Sequence changes in a minibinder against a TfoX/Sxy family protein

The binder covered a patch of strands and loops on a TfoX/Sxy family protein from Tenuifilum, where aromatic, isoleucine and methionine side chains were bordered by charged residues. Every structure was computed, and each outcome was estimated from the modelled interface rather than measured.

Target sequence: MNPFDALKERLLQIDGVEESTIMRKPCLRFNGDFLAMYLEKNNAIVIKTKPQLVKKYIDQGIASPFNITGRNFKEWIQLDQEFHNLAYDIITESIQM

Starting sequence of the 74-residue binder: SPSLDGLSPQELLSLFQRAAAGDKDARAQIAKNYGLDDPEDLRFFIRLVADEAAEDPEEVYDVAKGFLERFQNQ

Folding the sequences together gives this model.
């Protein structure tokens, strides 16, 4: 079981969190909206959250912006392997907002 | 069917915004042009592009293409 599977099992205990897919890759949704996914090639967890939380976690040095074509996405962060242990708390903070 | 490449950035963003608001013709055009046949993937893609490019229409094409290329190349 990879580290994201254990995280996923914990998060699925939260009402409204469900397993889903995006482009045939596993993801989690909260009340139908994209919440988080694992990027195997990068060994990274991508999380959609509010812009103020994106800024908070980037300023703390624990997340990086999710970047596509040189554009940082306003509501998205990436957690590299060394910070995967913080993913549960980050995602649950996003859900509570 | 014609490619969406002929649209200005503003026209393409408008198409995504109309699709996000429920316009079935706009949704069908996006699905066809980008090859997205899964309804959940299409809905997610439309909302993502509309939201990310809302304040900078000039980036709409790159946001859409770049997102799909990132996921297709994984």

The binder initially met the target mainly through its third and fourth helices. Each trial made one mutation in the parent sequence, meaning the best binder up to that point, and was judged against it.

Trial 1 changed leucine 48 to valine in helix 3, where the leucine lay against target Phe73 and Trp76. Predicted binding was greatly improved, and the mutation was kept. Val48 touched only Phe73, while binder Glu40 paired with target Arg29, and binder Glu52 traded its salt bridge to target Arg71 for a hydrogen bond to the backbone of target Glu75. The shorter side chain may have let the helix settle more favorably.

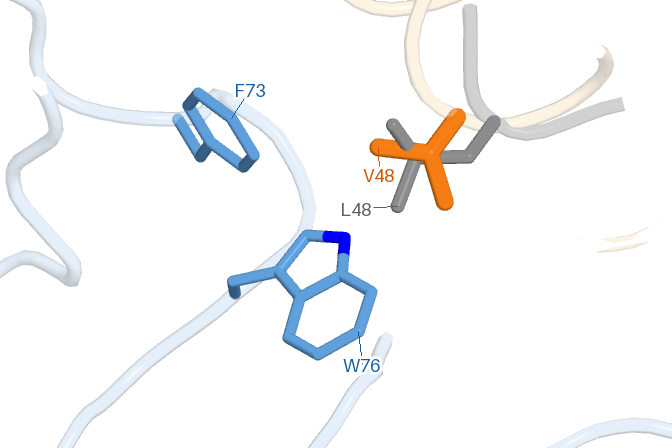
Leucine 48 to valine beside target Phe73 and Trp76, with the old side chain gray, the new one orange and target residues blue. In every panel, a dashed line is a polar contact in that particular model; the text counts only contacts that most of the models share.

Trial 2 changed valine 63 to alanine in helix 4, at another contact with target Phe73. Predicted affinity fell. Ala63 made no consistent contact, and the binder adopted a different pose, suggesting that a lone methyl group was too small to support this part of the interface.

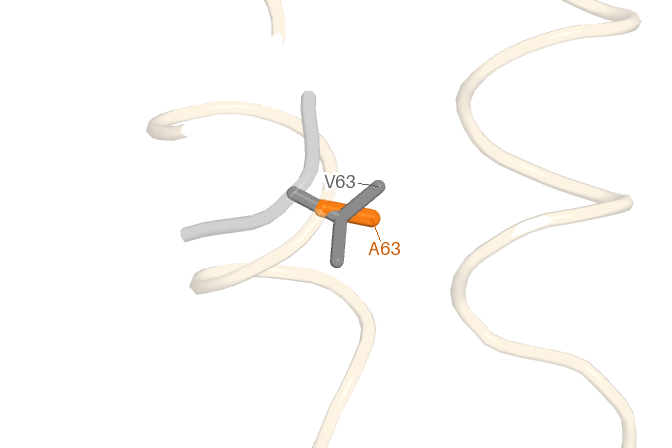
Valine 63 to alanine, with the parent binder superposed on the new pose and no target residue near enough to draw.

In trial 3, glutamate 55 to serine altered a loop residue that had no stable contact with the target. Predicted binding was essentially unchanged, and the parent sequence was retained. Ser55 only grazed target Arg71 and Lys74, consistent with a peripheral position.

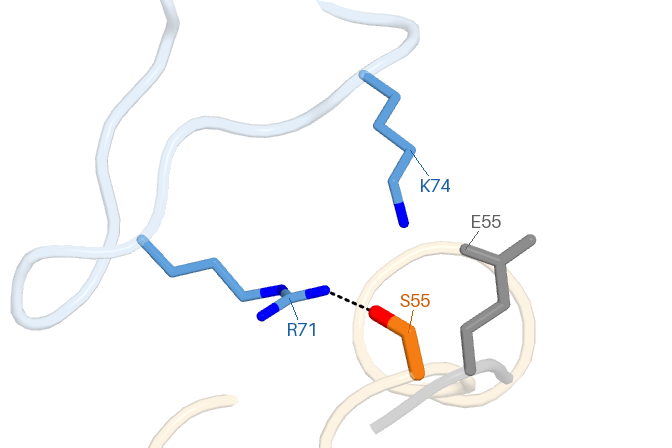
Glutamate 55 to serine, with target Arg71 and Lys74.

Trial 4 changed glutamate 59 to aspartate in the same loop, where the glutamate formed a salt bridge with target Arg71. Predicted affinity rose, and this variant became the parent sequence. Asp59 kept the bridge, although binder Glu40 lost its own to target Arg29. A shorter, less flexible side chain may have held the charge in place more easily, but the contacts did not establish this.

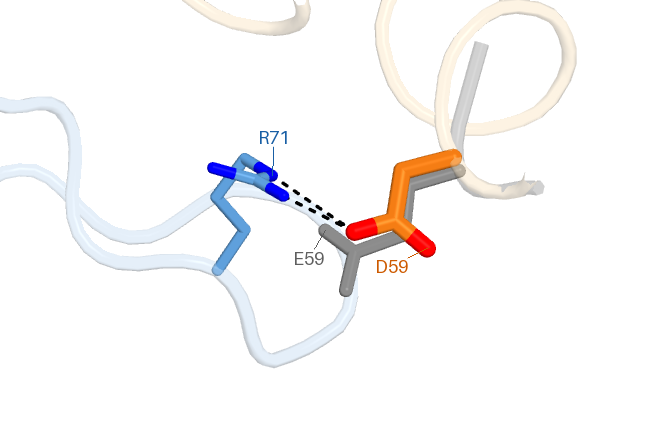
Glutamate 59 to aspartate, with target Arg71.

Trial 5 changed aspartate 41 to methionine in helix 3. The aspartate rested against target Ile22 and Met23 and hydrogen bonded to the Met23 backbone. Predicted binding was sharply reduced. The binder shifted, placing Met41 among target Phe66, Ile68, Phe73 and Trp76 and taking binder Phe44 off its hydrophobic partners. A methionine side chain could not reproduce the hydrogen bond, which probably helped position the helix.

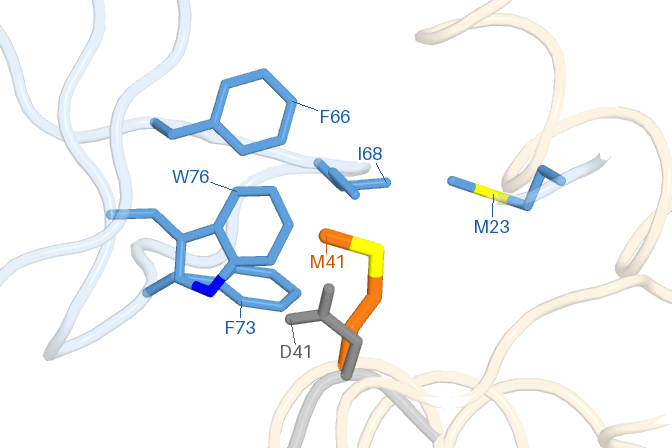
Aspartate 41 to methionine, with the parent binder overlaid on the new pose and target Met23, Phe66, Ile68, Phe73 and Trp76 drawn.

Trial 6, glutamate 40 to aspartate, shortened a helix 3 residue that only brushed target Ile22, Arg29 and Gly32. Predicted affinity stayed about level, and the mutation was not kept. Asp40 remained at the fringe of Ile22 and Arg29, so there was probably little to gain or lose.

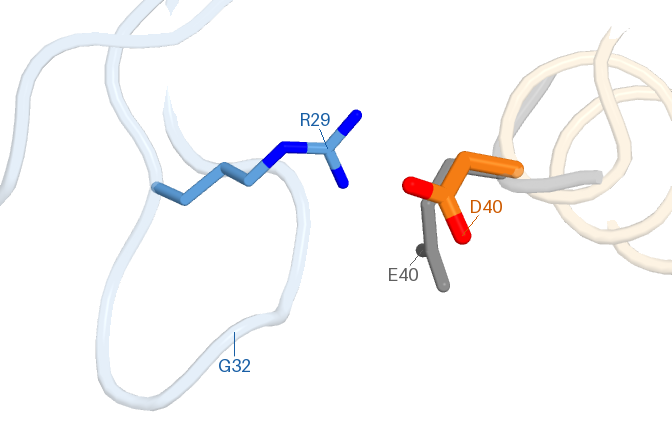
Glutamate 40 to aspartate, with target Arg29 and Gly32.

Trial 7 changed arginine 70 to glutamine in helix 4. The arginine lay along target Phe66 and Ile68 and hydrogen bonded to the backbone of target Asn67. Predicted binding was reduced. Gln70 preserved the packing but not the hydrogen bond, perhaps for lack of reach, and a new salt bridge between binder Asp56 and target Lys74 apparently did not compensate.

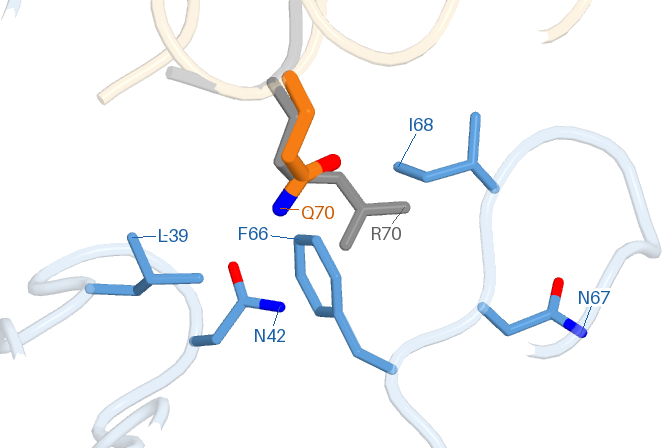
Arginine 70 to glutamine, with target Leu39, Asn42, Phe66, Asn67 and Ile68.

In trial 8, phenylalanine 44 to leucine replaced a helix 3 ring nestled against target Ile22, Phe34 and Trp76. Predicted binding was about the same, so the parent sequence stood. Leu44 kept those partners and also reached target Lys48, suggesting that the site needed hydrophobic bulk but not necessarily an aromatic ring.

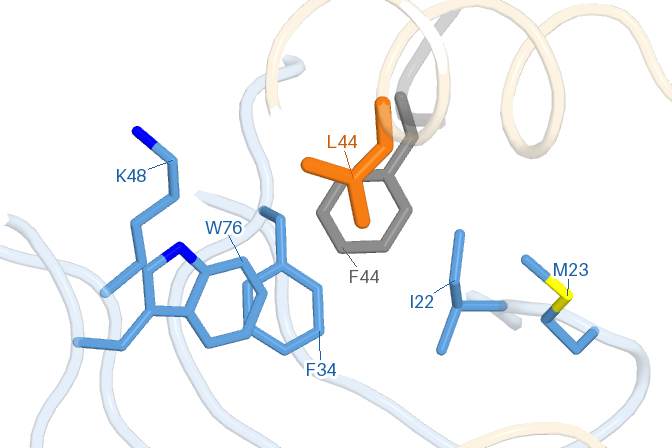
Phenylalanine 44 to leucine, with target Ile22, Met23, Phe34, Lys48 and Trp76.

Trial 9 changed aspartate 41 to tyrosine, again replacing the residue that touched target Ile22 and bonded to the backbone of target Met23. Predicted affinity fell steeply. The binder could not be placed reliably, so no new contacts could be assigned. As with methionine, a larger side chain probably could not stand in for the compact hydrogen bond acceptor.

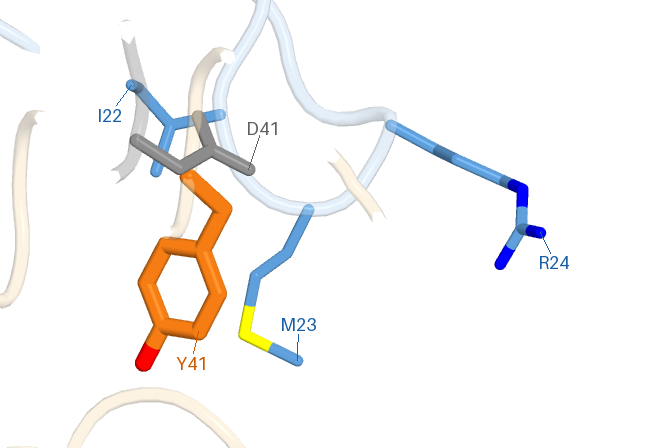
Aspartate 41 to tyrosine, with target Ile22, Met23 and Arg24.

Trial 10 changed arginine 70 to valine, at the contact with target Phe66, Ile68 and the Asn67 backbone. This reduced predicted binding. Val70 still met Phe66 and Ile68 but offered no side-chain hydrogen bond, and binder Asp41 and Val48 lost their packing with target Ile22 and Phe73, respectively. Nonpolar contact alone seemed insufficient here.

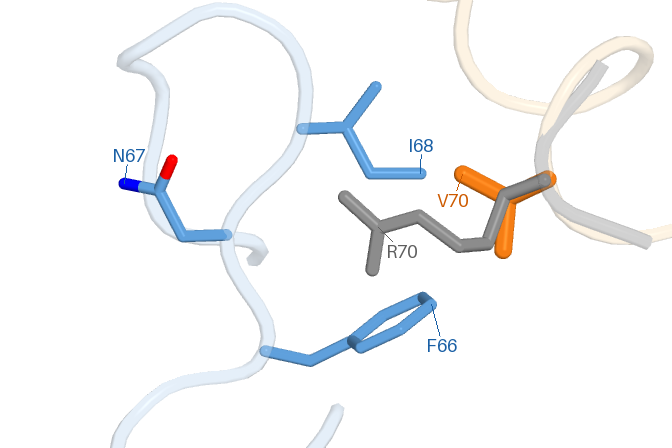
Arginine 70 to valine, with target Phe66, Asn67 and Ile68.

Trial 11 changed glutamate 52 to glutamine in helix 3. The glutamate lay against target Phe73 and Lys74, hydrogen bonded to the backbone of target Lys74 and Glu75, and bonded through its own backbone to target Arg71. It also sat near the negative charge of Glu75. Predicted affinity fell. Gln52 kept Phe73 but exchanged those bonds for one to the backbone of target Asn72. The carboxylate's hold on backbone amides probably outweighed the nearby repulsion.

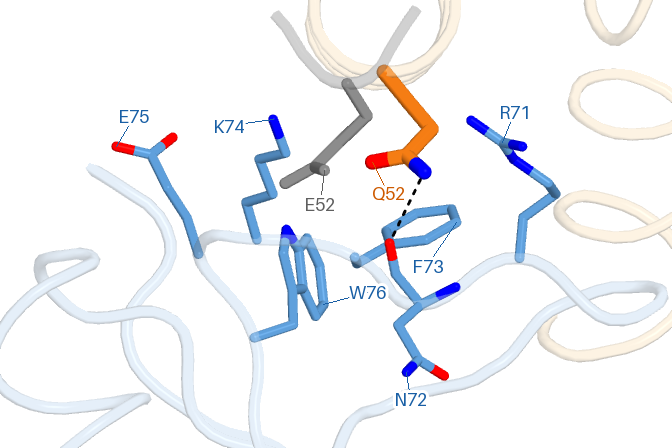
Glutamate 52 to glutamine, with target residues Arg71 through Trp76.

Trial 12, glutamate 52 to tryptophan, replaced the same link to target Arg71, Phe73, Lys74 and Glu75. Predicted binding was greatly reduced. The binder took up another pose, in which Trp52 had no lasting contact. The indole could not accept the glutamate's hydrogen bonds and was probably too large for the site.

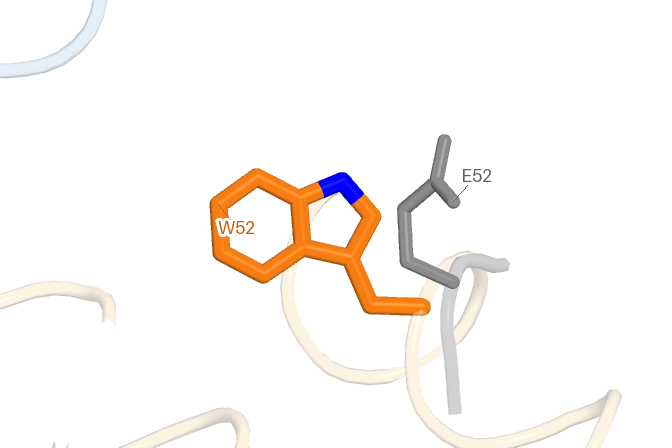
Glutamate 52 to tryptophan, with the parent binder superposed on the new pose and no target residue near enough to draw.

Trial 13 changed aspartate 51 to asparagine in helix 3, where the aspartate sat close to the like charge of target Glu75. Predicted binding was improved, and the mutation was carried forward. Asn51 hydrogen bonded to Glu75, and binder Glu40 regained its salt bridge with target Arg29. A neutral amide of similar size had apparently turned a repulsion into an attraction.

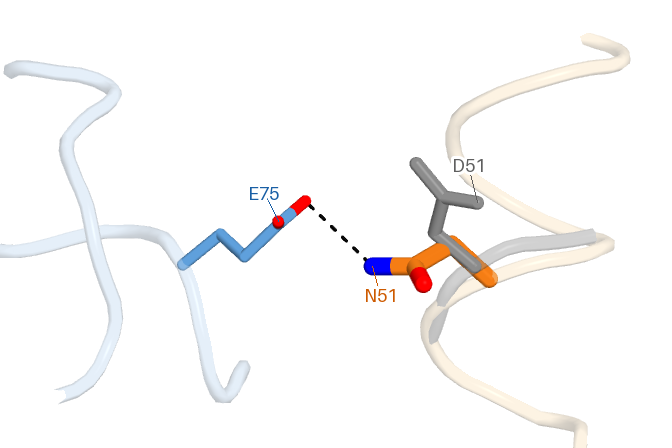
Aspartate 51 to asparagine, with target Glu75.

Trial 14 changed glutamine 74 to methionine at the binder's C terminus. The glutamine touched target Lys25 and Leu39 and hydrogen bonded to target Asn42 and the backbone of target Glu40 and Lys41. Predicted affinity fell markedly. Met74 lay against target Met37 and Leu39 and bonded through its backbone to Lys25, but the earlier hydrogen bonds were gone. That polar network had probably secured the end of the chain.

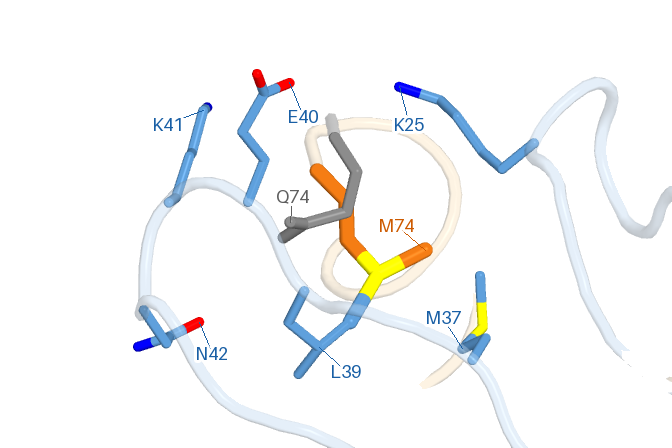
Glutamine 74 to methionine, with target Lys25, Met37, Leu39, Glu40, Lys41 and Asn42.

In trial 15, valine 63 to isoleucine enlarged a helix 4 residue that now touched target Arg71 and Phe73. Predicted binding was reduced. Ile63 kept both partners, but binder Asp56 lost its backbone hydrogen bond to Arg71, and binder Arg70 lost contact with target Leu39. Together with the alanine result, this suggested a space closely matched to valine.

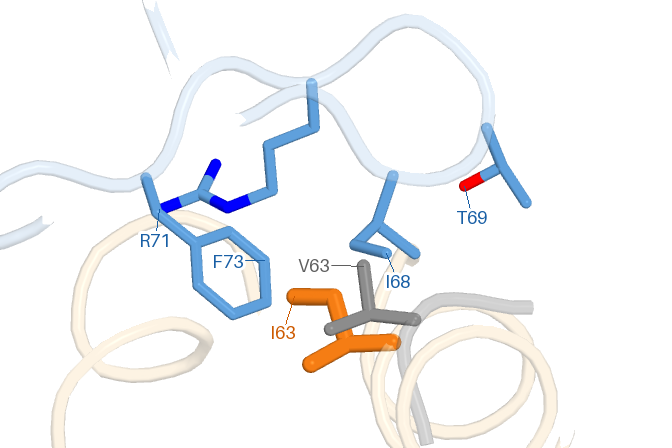
Valine 63 to isoleucine, with target Ile68, Thr69, Arg71 and Phe73.

Trial 16 changed arginine 70 to phenylalanine. In this parent sequence the arginine touched target Leu39, Phe66 and Ile68 and bonded to the backbone of target Asn67. A large fall in predicted affinity followed. Phe70 retained the packing without the hydrogen bond, and binder Val48 and Asp62 came away from target Phe73 and Thr69, respectively. Every replacement here had lost that bond, and the rigid ring may have disturbed the fit further.

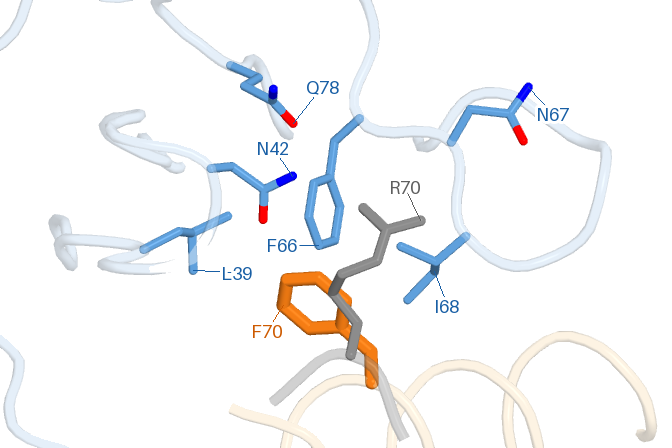
Arginine 70 to phenylalanine, with target Leu39, Asn42, Phe66, Asn67, Ile68 and Gln78.

Trial 17 changed phenylalanine 71 to leucine in helix 4, where the ring contacted target Ile22, Phe34, Met37, Phe66 and Trp76. Predicted affinity rose, and the mutation joined the parent sequence. Leu71 touched target Met23 and Met37, and binder Leu36 regained contact with Met23. The narrower set of partners did not readily explain the gain, although leucine may have fitted the methionines more comfortably.

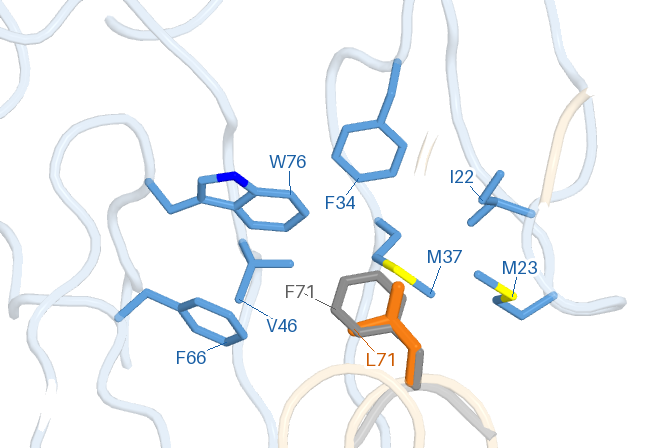
Phenylalanine 71 to leucine, with target Ile22, Met23, Phe34, Met37, Val46, Phe66 and Trp76.

Trial 18 changed glycine 66 to glutamate in helix 4, where the glycine made only glancing contact with target Ile68. Predicted binding was effectively unchanged, and the glycine was retained. Glu66 reached target Thr69 while binder Arg70 lost contact with target Leu39, changes that may have offset each other.

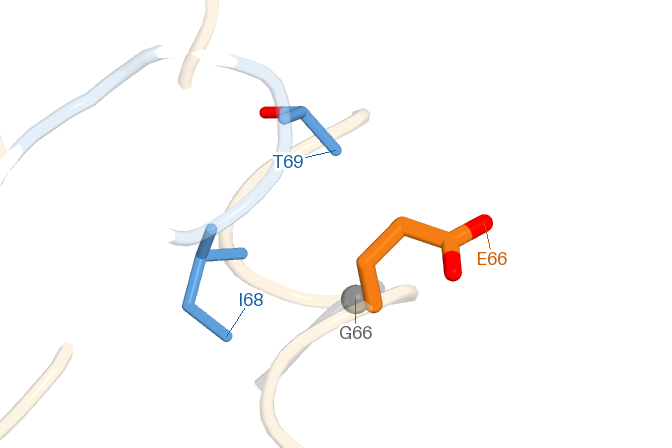
Glycine 66 to glutamate, with target Ile68 and Thr69.

The best design came from trial 17 and combined leucine 48 to valine, glutamate 59 to aspartate, aspartate 51 to asparagine and phenylalanine 71 to leucine. Its predicted binding was greatly improved over the start, and its interface was modelled with confidence.

Final binder sequence: SPSLDGLSPQELLSLFQRAAAGDKDARAQIAKNYGLDDPEDLRFFIRVVANEAAEDPEDVYDVAKGFLERLQNQ

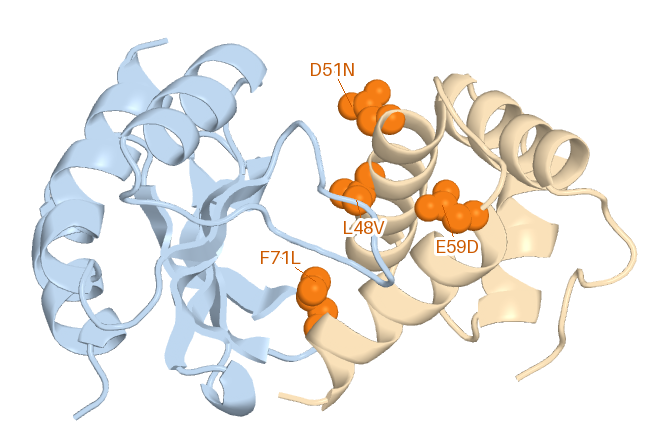
The final complex, with the target pale blue, the binder pale orange and side chains that differ from the start as orange spheres.

Overall, the predictions favored hydrophobic side chains of well-matched size at the center of the interface. These were phenylalanine or leucine at binder position 44 against target Ile22, Phe34 and Trp76, valines at 48 and 63 against target Phe73, and leucine at 71 against target Met23 and Met37. The larger residues tested at 48, 63 and 71 fared worse, as did alanine at 63.

Around that center, the predictions favored polar side chains that hydrogen bonded to the target's backbone, namely binder Asp41, Glu52, Arg70 and Gln74. They also favored a neutral amide at binder position 51 beside target Glu75 and a short acid at 59 beside target Arg71, while the mutations tried at binder positions 40, 55 and 66 mattered little. The clearest thing to avoid was trading a bond to the target's backbone for a large hydrophobic or aromatic side chain, which sharply reduced predicted binding wherever it was tried.